Shaping a nanobody against a GxxExxY protein

The surface that the nanobody covers is made of a strand near the target's C-terminus, the loops around it and the neighbouring helices. The target is a GxxExxY protein from Candidatus Uhrbacteria. Nothing here is measured in a laboratory: the structures are predictions, and each effect is judged from them by computation.

The target sequence is: MEELSNKADLSYEVVGACFEAYNEVGFGHREKIYYKAIAICLEKRGLTFIQQKRIPVFCHGKKVGDYLVDFLIGDQIILELKVGERFKLNDYKQLKSYLVSFNKPLGLLVRFGEDGVTYTRILPPIQTTPNS

The starting nanobody is: QVQLQESGGGLVQAGGSLRLSCAASGNSISNYDVGWYRQAPGKERELVAGIDRFGVTSYADSVKGRFTISRDNAKNTVYLQMNSLKPEDTAVYYCAVFGEYRGKKPGPYDYWGQGTQVTVSS

Predicted structure:
Amino acid sequence: MEELSNKADLSYEVVGACFEAYNEVGFGHREKIYYKAIAICLEKRGLTFIQQKRIPVFCHGKKVGDYLVDFLIGDQIILELKVGERFKLNDYKQLKSYLVSFNKPLGLLVRFGEDGVTYTRILPPIQTTPNS
Amino acid sequence: QVQLQESGGGLVQAGGSLRLSCAASGNSISNYDVGWYRQAPGKERELVAGIDRFGVTSYADSVKGRFTISRDNAKNTVYLQMNSLKPEDTAVYYCAVFGEYRGKKPGPYDYWGQGTQVTVSS
């Protein structure tokens, strides 16, 4: 279950899949096209993942909405994709929040633009105990 | 490309203070997350303090309240103020930065310094 669970090795494979998807499809497509292309490239590399993982939000035990995570890969990496627009402060904060909520060690923000692929690694805040 | 140089390490008595500096060259690090790591002999490297590109800080419990990370983007430099030092803080301290990469092929997006020794004596 953890053959590809090393965070460093897995992150290189995920970034590779993103570049492969971008290079195969080219720039100028809607986000959902790239979303499917990335999924195909992840499968081709033998990686497991969940697309559009829901994060429910509750108020006094009642669900008030969901956030969607673009990809959860190998049960370790949360990937968020943007097309065209530069990352904003809220994109970073939101991904950090997802990492804490799901207790995941690594996030990747990936942007497909006309000039290529932009990506950055997002780390969760330093955690000192499993129960904090 | 970013090159990092740590400085400010040395020998200090327990209870003393040191200020580490991490000077960056080659590119601005204002859009980078920065971490200070340490590695004692025979132990794994551990993250002790971080400051993200928006100024939000975090600390390991072992240094919380004693260490303060800060950044000065005008000087392209990150600092670690270490107060109330203990012998168990003895280690090589490294700074690392994690930024954005843009291109048509995958490339590196983290950079590390060579480290500076901190030795805390009783």
């Amino acid at each position: 279950m953890e053959e590809l669970s090393n965070k460093a090795d897995l992150s290189y494979e995920v970034v590779g899949a993103c570049f492969e998807a971008y290079n195969e499809v080219g720039f100028g497509h809607r986000e959902k096209i790239y979303y499917k292309a990335i999924a195909i490239c992840l499968e081709k590399r033998g990686l497991t993942f969940i697309q559009q993982k829901r994060i429910p939000v509750f108020c006094h035990g009642k669900k008030v909405g969901d956030y969607l995570v673009d990809f959860l890969i190998g049960d370790q990496i949360i990937l968020e994709l943007k097309v065209g627009e530069r990352f904003k402060l809220n994109d970073y904060k939101q991904l950090k929040s997802y990492l804490v909520s799901f207790n995941k060690p690594l996030g990747l923000l990936v942007r497909f633009g006309e000039d290529g692929v932009t990506y950055t690694r997002i780390l969760p805040p330093i955690q000192t105990t499993p129960n904090s | 490309q970013v090159q990092l140089q740590e400085s400010g390490g040395g020998l200090v008595q327990a209870g003393g203070s040191l200020r580490l500096s991490c000077a960056a060259s080659g590119n601005s690090i204002s859009n980078y997350d920065v971490g200070w790591y340490r590695q004692a002999p025979g132990k794994e490297r551990e993250l002790v303090a971080g400051i993200d590109r928006f100024g939000v800080t975090s600390y390991a419990d072992s240094v919380k309240g004693r260490f303060t990370i800060s950044r000065d983007n005008a000087k392209n430099t990150v600092y670690l103020q270490m107060n109330s030092l203990k012998p168990e803080d003895t280690a090589v301290y490294y700074c690392a930065v994690f930024g954005e990469y843009r291109g048509k092929k995958p490339g590196p997006y983290d950079y590390w310094g060579q480290g500076t020794q901190v030795t805390v004596s009783s």

Residues are numbered sequentially along each chain, without an antibody scheme. Each mutant is made from the incumbent, the best design so far. At first this is the starting nanobody, which has no reliable placement on the target.

The first mutant changes arginine 53 to glutamine in CDR2, and phenylalanine 98 to isoleucine, glycine 103 to serine and lysine 105 to serine in CDR3. It ranks lower. Neither design is placed with confidence, so contacts cannot explain the difference.

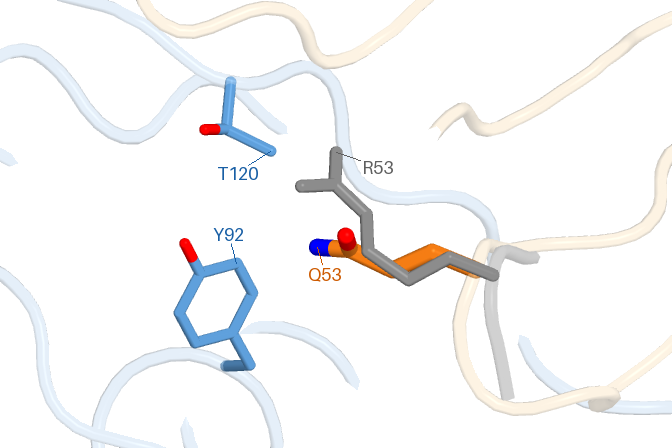
Arginine 53 to glutamine is overlaid near target Tyr92 and Thr120, with the old side chain gray, the new one orange and target residues blue. Each close-up shows one of several predicted models, with close polar atoms joined by dashes; the text follows the consensus of the predictions, so the two can differ.

Mutating proline 106 to tyrosine and tyrosine 109 to phenylalanine, both in CDR3, is predicted to be deleterious. The pose remains uncertain, leaving no contacts to compare.

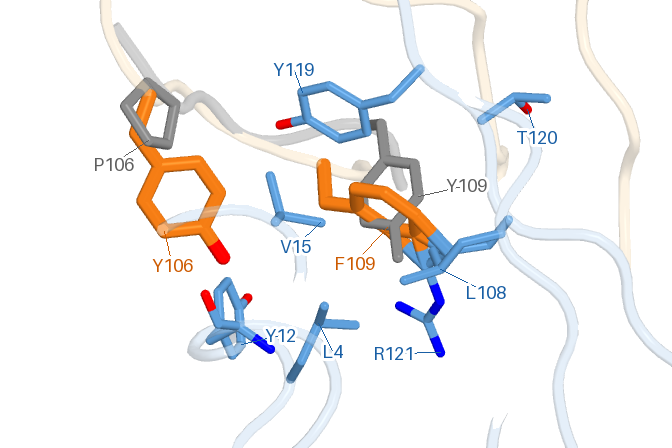
Proline 106 to tyrosine and tyrosine 109 to phenylalanine appear with target Tyr12, Val15 and Tyr119.

Changing phenylalanine 98 to tyrosine and arginine 102 to serine is predicted to be beneficial, and this mutant becomes the incumbent. A defined pose emerges, with CDR3 along the target strand. Binder Tyr98 rests against target Arg121 and Leu123, while binder Ser102 hydrogen-bonds to target Thr118. A small hydroxyl side chain may fit there better than a long charged one, though neither mutation is tested alone.

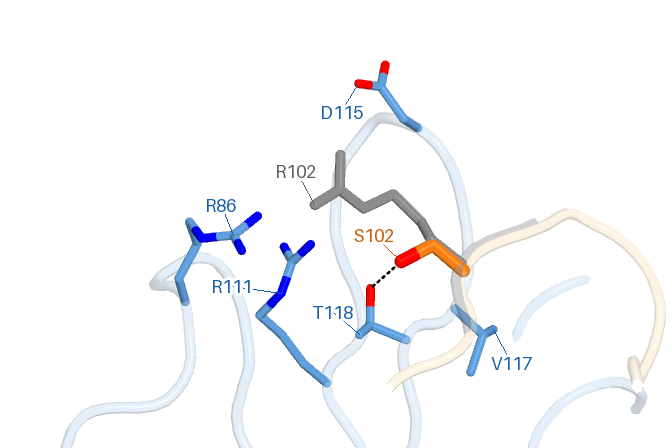
Arginine 102 to serine is shown with target Asp115, Val117 and Thr118.

With arginine 53 to serine and lysine 105 to glutamate, the design ranks far lower. In the incumbent, Arg53 lies against target Tyr92 and hydrogen-bonds to target Thr120, whereas Lys105 only grazes target Phe19. The mutant has no settled pose, perhaps because serine lacks arginine's reach, although the charge reversal may contribute.

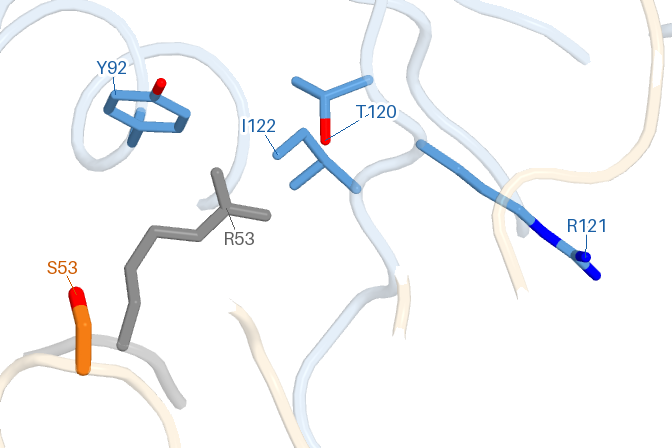
Arginine 53 to serine is overlaid on the earlier pose near target Tyr92 and Thr120.

The pairing of glycine 103 to phenylalanine and proline 106 to methionine is predicted to be strongly deleterious. Binder Gly103 normally shares a main-chain hydrogen bond with target Val117, and binder Pro106 sits on target Val15 and Phe19. The placement becomes unreliable, possibly because the loop needs glycine's flexibility or proline's constraint.

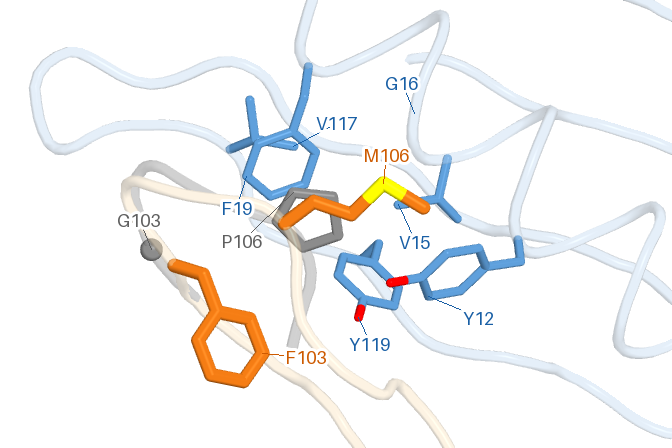
Glycine 103 to phenylalanine and proline 106 to methionine appear with target Val15, Phe19 and Val117.

On its own, tyrosine 101 to leucine in CDR3 ranks lower. Both residues contact target Tyr119 and make the same main-chain hydrogen bond to it. The contacts thus leave the loss unexplained, though a flat ring may cover this surface better than a branched side chain.

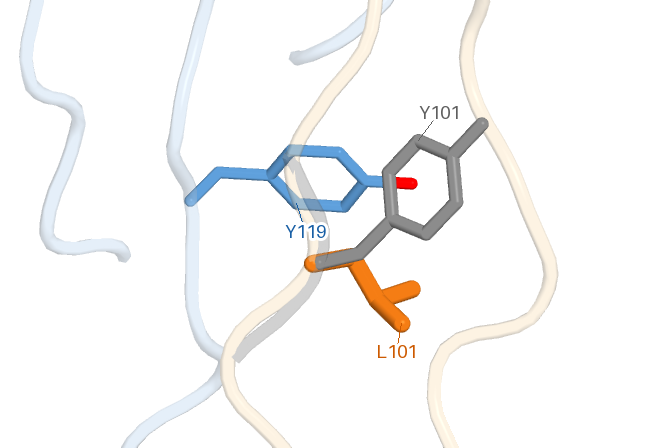
Tyrosine 101 to leucine is shown beside target Tyr119.

Mutating tyrosine 98 to alanine and lysine 104 to glycine is predicted to be deleterious. Alanine removes the ring that meets target Arg121 and Leu123, while the lysine only brushes target Phe19, Asn23 and Asp115. Lost packing or a looser loop could explain why no dependable pose remains.

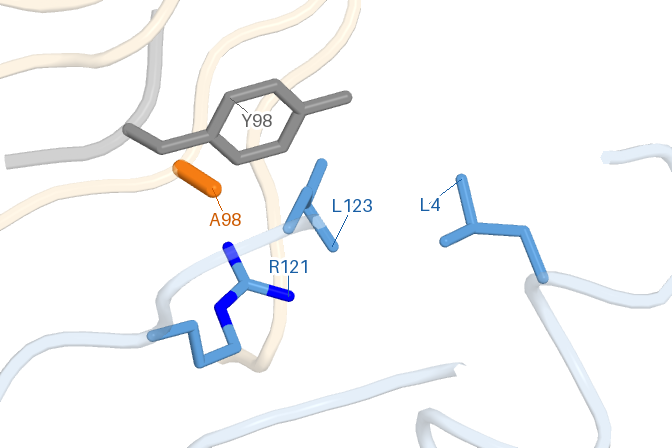
Tyrosine 98 to alanine is shown with target Leu4, Arg121 and Leu123.

A mutant combining aspartate 33 to tyrosine in CDR1 with glycine 99 to methionine, proline 108 to asparagine and tyrosine 109 to phenylalanine ranks far lower. In the incumbent, Asp33 and Pro108 hardly reach the target, the Gly99 backbone bonds to target Thr120, and Tyr109 spans target Ser11, Val15, Leu108, Tyr119 and Arg121. The pose becomes uncertain, and no single mutation can be blamed.

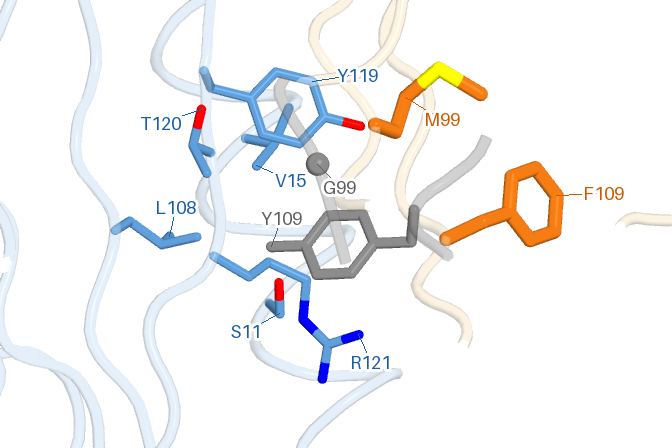
Tyrosine 109 to phenylalanine and glycine 99 to methionine appear with target Tyr119, Thr120 and Arg121.

Changing tyrosine 101 to tryptophan is predicted to be neutral, so the incumbent stays. Tryptophan keeps the packing and main-chain bond with target Tyr119. Set beside leucine, this suggests that aromatic character matters here and that a larger ring adds little.

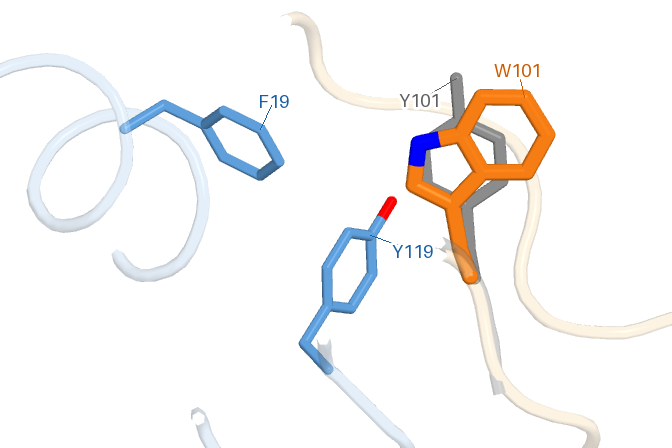
Tyrosine 101 to tryptophan is shown with target Phe19 and Tyr119.

Together, arginine 53 to valine and tyrosine 109 to lysine rank far lower, and the nanobody cannot be placed reliably. Valine cannot reproduce arginine's hydrogen bond to target Thr120, and lysine would bring positive charge near target Arg121. Either could be responsible.

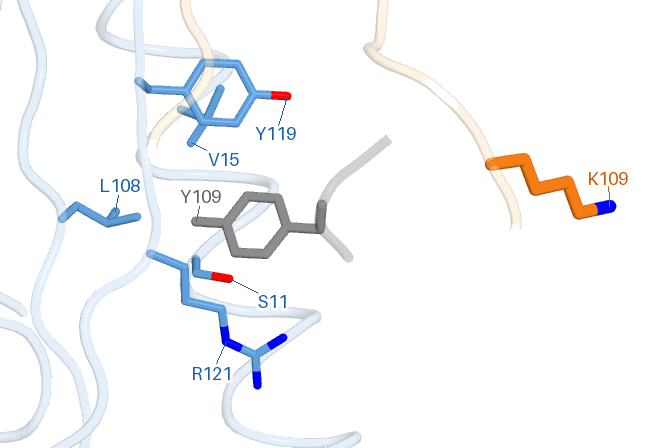
Tyrosine 109 to lysine is overlaid on the earlier pose near target Val15, Tyr119 and Arg121.

The mutant carrying glycine 107 to arginine and tyrosine 109 to valine ranks higher and becomes the incumbent. Binder Arg107 retains glycine's backbone bond to target Tyr119. Binder Val109 touches only Tyr119 and Arg121 of the target patch that tyrosine covers, while binder Ser58 gains contact with target Pro125. The smaller residue may let the nanobody settle differently, but its share of the gain is unknown.

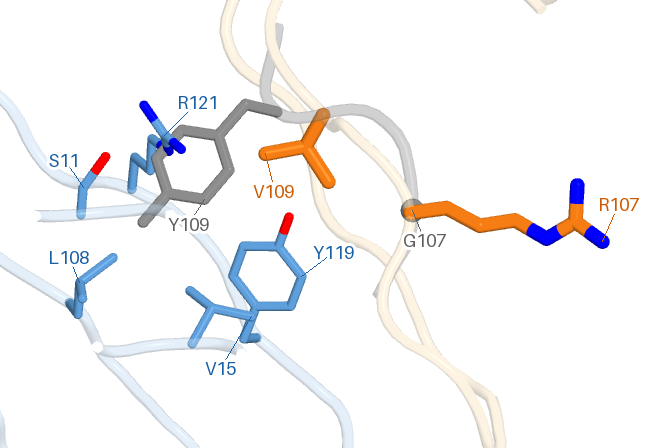
Glycine 107 to arginine and tyrosine 109 to valine appear with target Val15, Tyr119 and Arg121.

The next mutant changes asparagine 31 to glycine in CDR1, glycine 50 to leucine and glycine 55 to aspartate in CDR2, and lysine 104 to arginine. The set is predicted to be beneficial, and all four are carried forward. Where glycine scarcely meets target Ile126, binder Leu50 lays a hydrophobic side chain against it and target Leu123. Binder Arg104 keeps a backbone bond to target Asn23 and adds a hydrogen bond to the main chain of target Glu114. These are plausible sources of the gain, since binder positions 31 and 55 make no steady contact before or after.

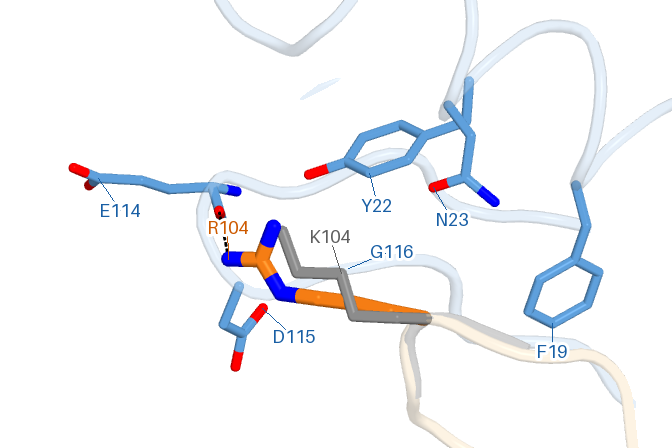
Lysine 104 to arginine is shown with target Asn23, Glu114 and Asp115.

Mutating serine 102 to tyrosine and glycine 103 to leucine is predicted to be strongly deleterious. The two small residues hydrogen-bond to target Thr118 and Val117, respectively. Their replacements leave no trustworthy pose, perhaps because bulk keeps the loop off the strand.

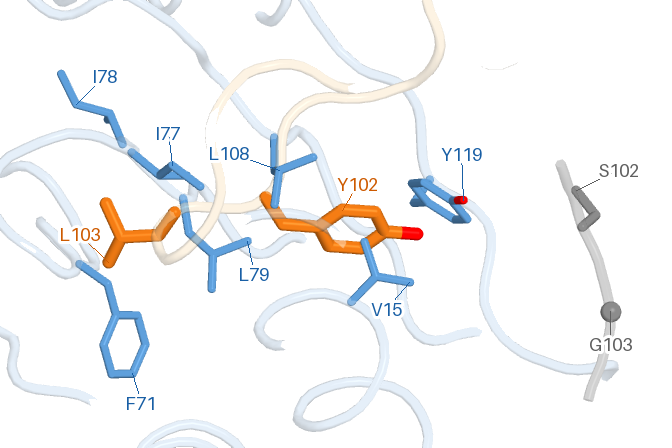
Serine 102 to tyrosine and glycine 103 to leucine are overlaid on the earlier pose, with target Val15, Leu108 and Tyr119 drawn.

The single mutation of proline 106 to histidine ranks lower. Proline now rests on target Phe19 alone, whereas histidine also reaches target Tyr12, Val15 and Gly16. Wider contact is therefore no guarantee of improvement, and proline's value may lie in holding the loop's shape.

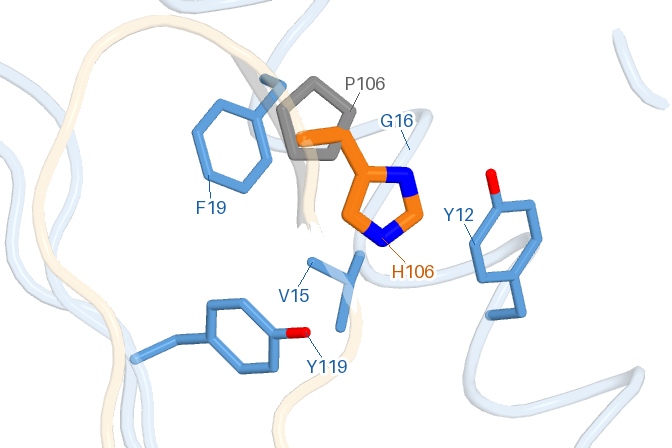
Proline 106 to histidine is shown with target Tyr12, Val15, Gly16 and Phe19.

With aspartate 52 to asparagine in CDR2 and tyrosine 101 to leucine, the design ranks far lower and its placement is uncertain. Asparagine lacks the charge for aspartate's salt bridge to target Lys96, and leucine removes the ring lying on target Phe19 and Tyr119. Leucine alone costs less in an earlier incumbent, which hints that the salt bridge matters.

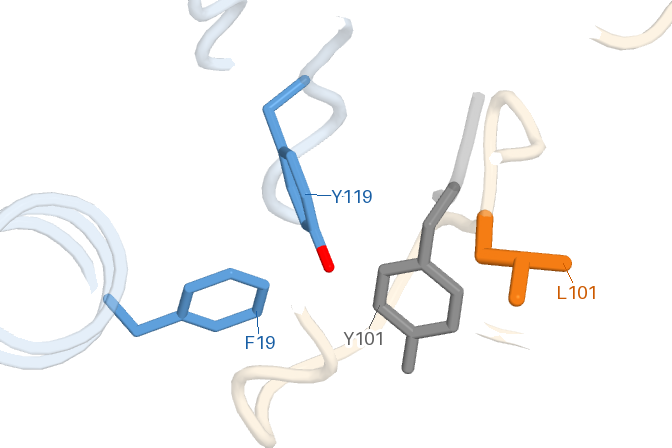
Tyrosine 101 to leucine is shown with target Phe19 and Tyr119.

Changing tyrosine 98 to leucine and glycine 103 to arginine is predicted to be strongly deleterious. The incumbent uses these positions to cover target Leu123 and bond to target Val117, and the mutant has no clear pose. Every replacement of binder Gly103 so far accompanies a loss, though always alongside other mutations.

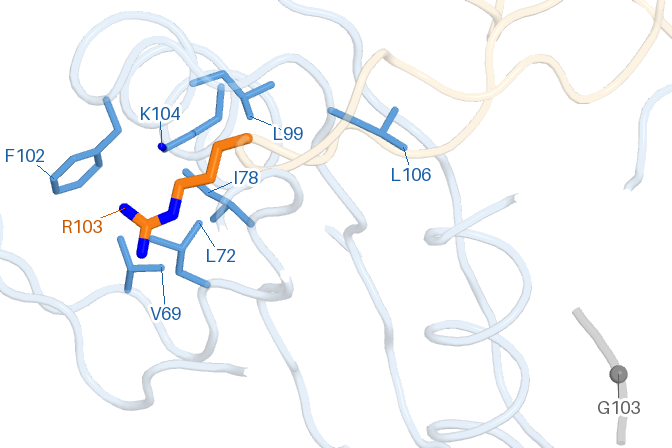
Glycine 103 to arginine is overlaid on the earlier pose, with target Leu72, Ile78 and Phe102 drawn.

Taken alone, tyrosine 98 to tryptophan ranks higher and gives a new incumbent. Tyrosine at this stage contacts only target Leu123, while tryptophan covers target Arg121 as well. The broader ring probably bridges the two better, and indole is well suited to lying against arginine.

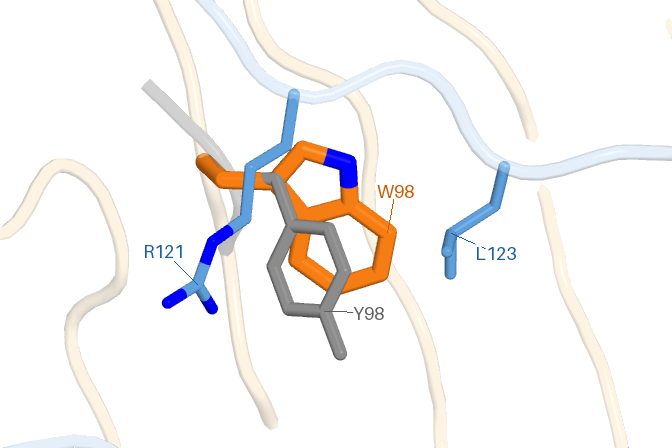
Tyrosine 98 to tryptophan is shown with target Arg121 and Leu123.

Mutating tryptophan 98 to histidine and glycine 99 to proline is predicted to be deleterious. Histidine stays against target Leu123 but leaves target Arg121, and both new residues bond through their backbones to target Thr120. Binder Asp33 gains a salt bridge to target Lys96, and binder Asp110 gains packing against target Arg121. However, binder Arg53 loses its hydrogen bonds to target Thr120 and the Arg121 backbone, and the losses appear to outweigh the gains.

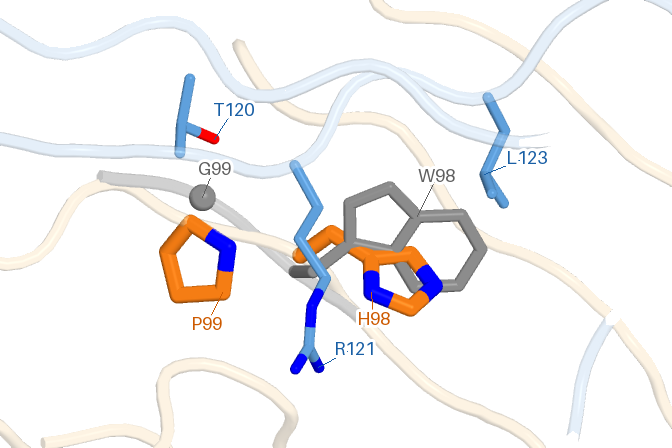
Tryptophan 98 to histidine and glycine 99 to proline appear with target Thr120, Arg121 and Leu123.

The best design overall differs from the start by Gly31, Leu50, Asp55, Trp98, Ser102, Arg104, Arg107 and Val109. It ranks far higher than the start and has a confidently predicted interface.

Its sequence is: QVQLQESGGGLVQAGGSLRLSCAASGNSISGYDVGWYRQAPGKERELVALIDRFDVTSYADSVKGRFTISRDNAKNTVYLQMNSLKPEDTAVYYCAVWGEYSGRKPRPVDYWGQGTQVTVSS

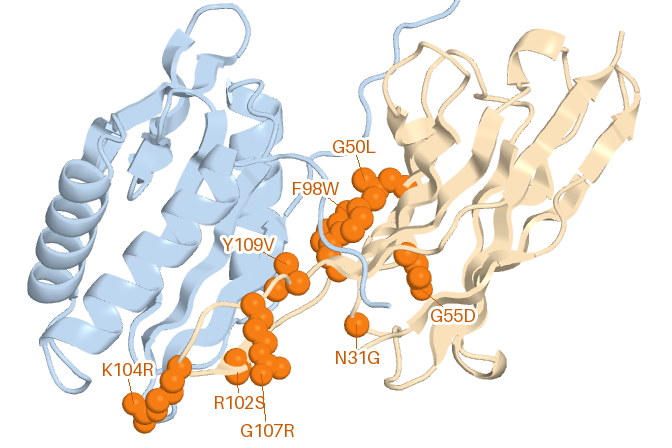
The final complex shows the target in pale blue and the binder in pale orange, with side chains that differ from the start as orange spheres.

Against this target, the predictions favor a CDR3 whose backbone hydrogen-bonds along the strand from target Val117 to Thr120. The clearest side-chain preferences in the binder are tryptophan at 98 over target Arg121 and Leu123, an aromatic ring at 101 against target Phe19 and Tyr119, and proline at 106 on target Phe19. Combined mutations give weaker support to glycine at 99 and 103, serine at 102, arginine at 104 and 107, and a compact hydrophobic residue at 109.

In CDR2, again on combined evidence, they favor leucine at 50 against target Ile126, an acid at 52 facing target Lys96, and arginine at 53 reaching target Tyr92 and Thr120. Binder Phe54 on target Leu89 and Tyr92, the salt bridge from binder Asp110 to target Arg121, and framework contacts with the target's tail extend the modelled interface, though no mutant tests them. The predictions disfavor bulk at binder positions 102 and 103, non-aromatic residues at 98 or 101, and loss of charge at 52 or 53.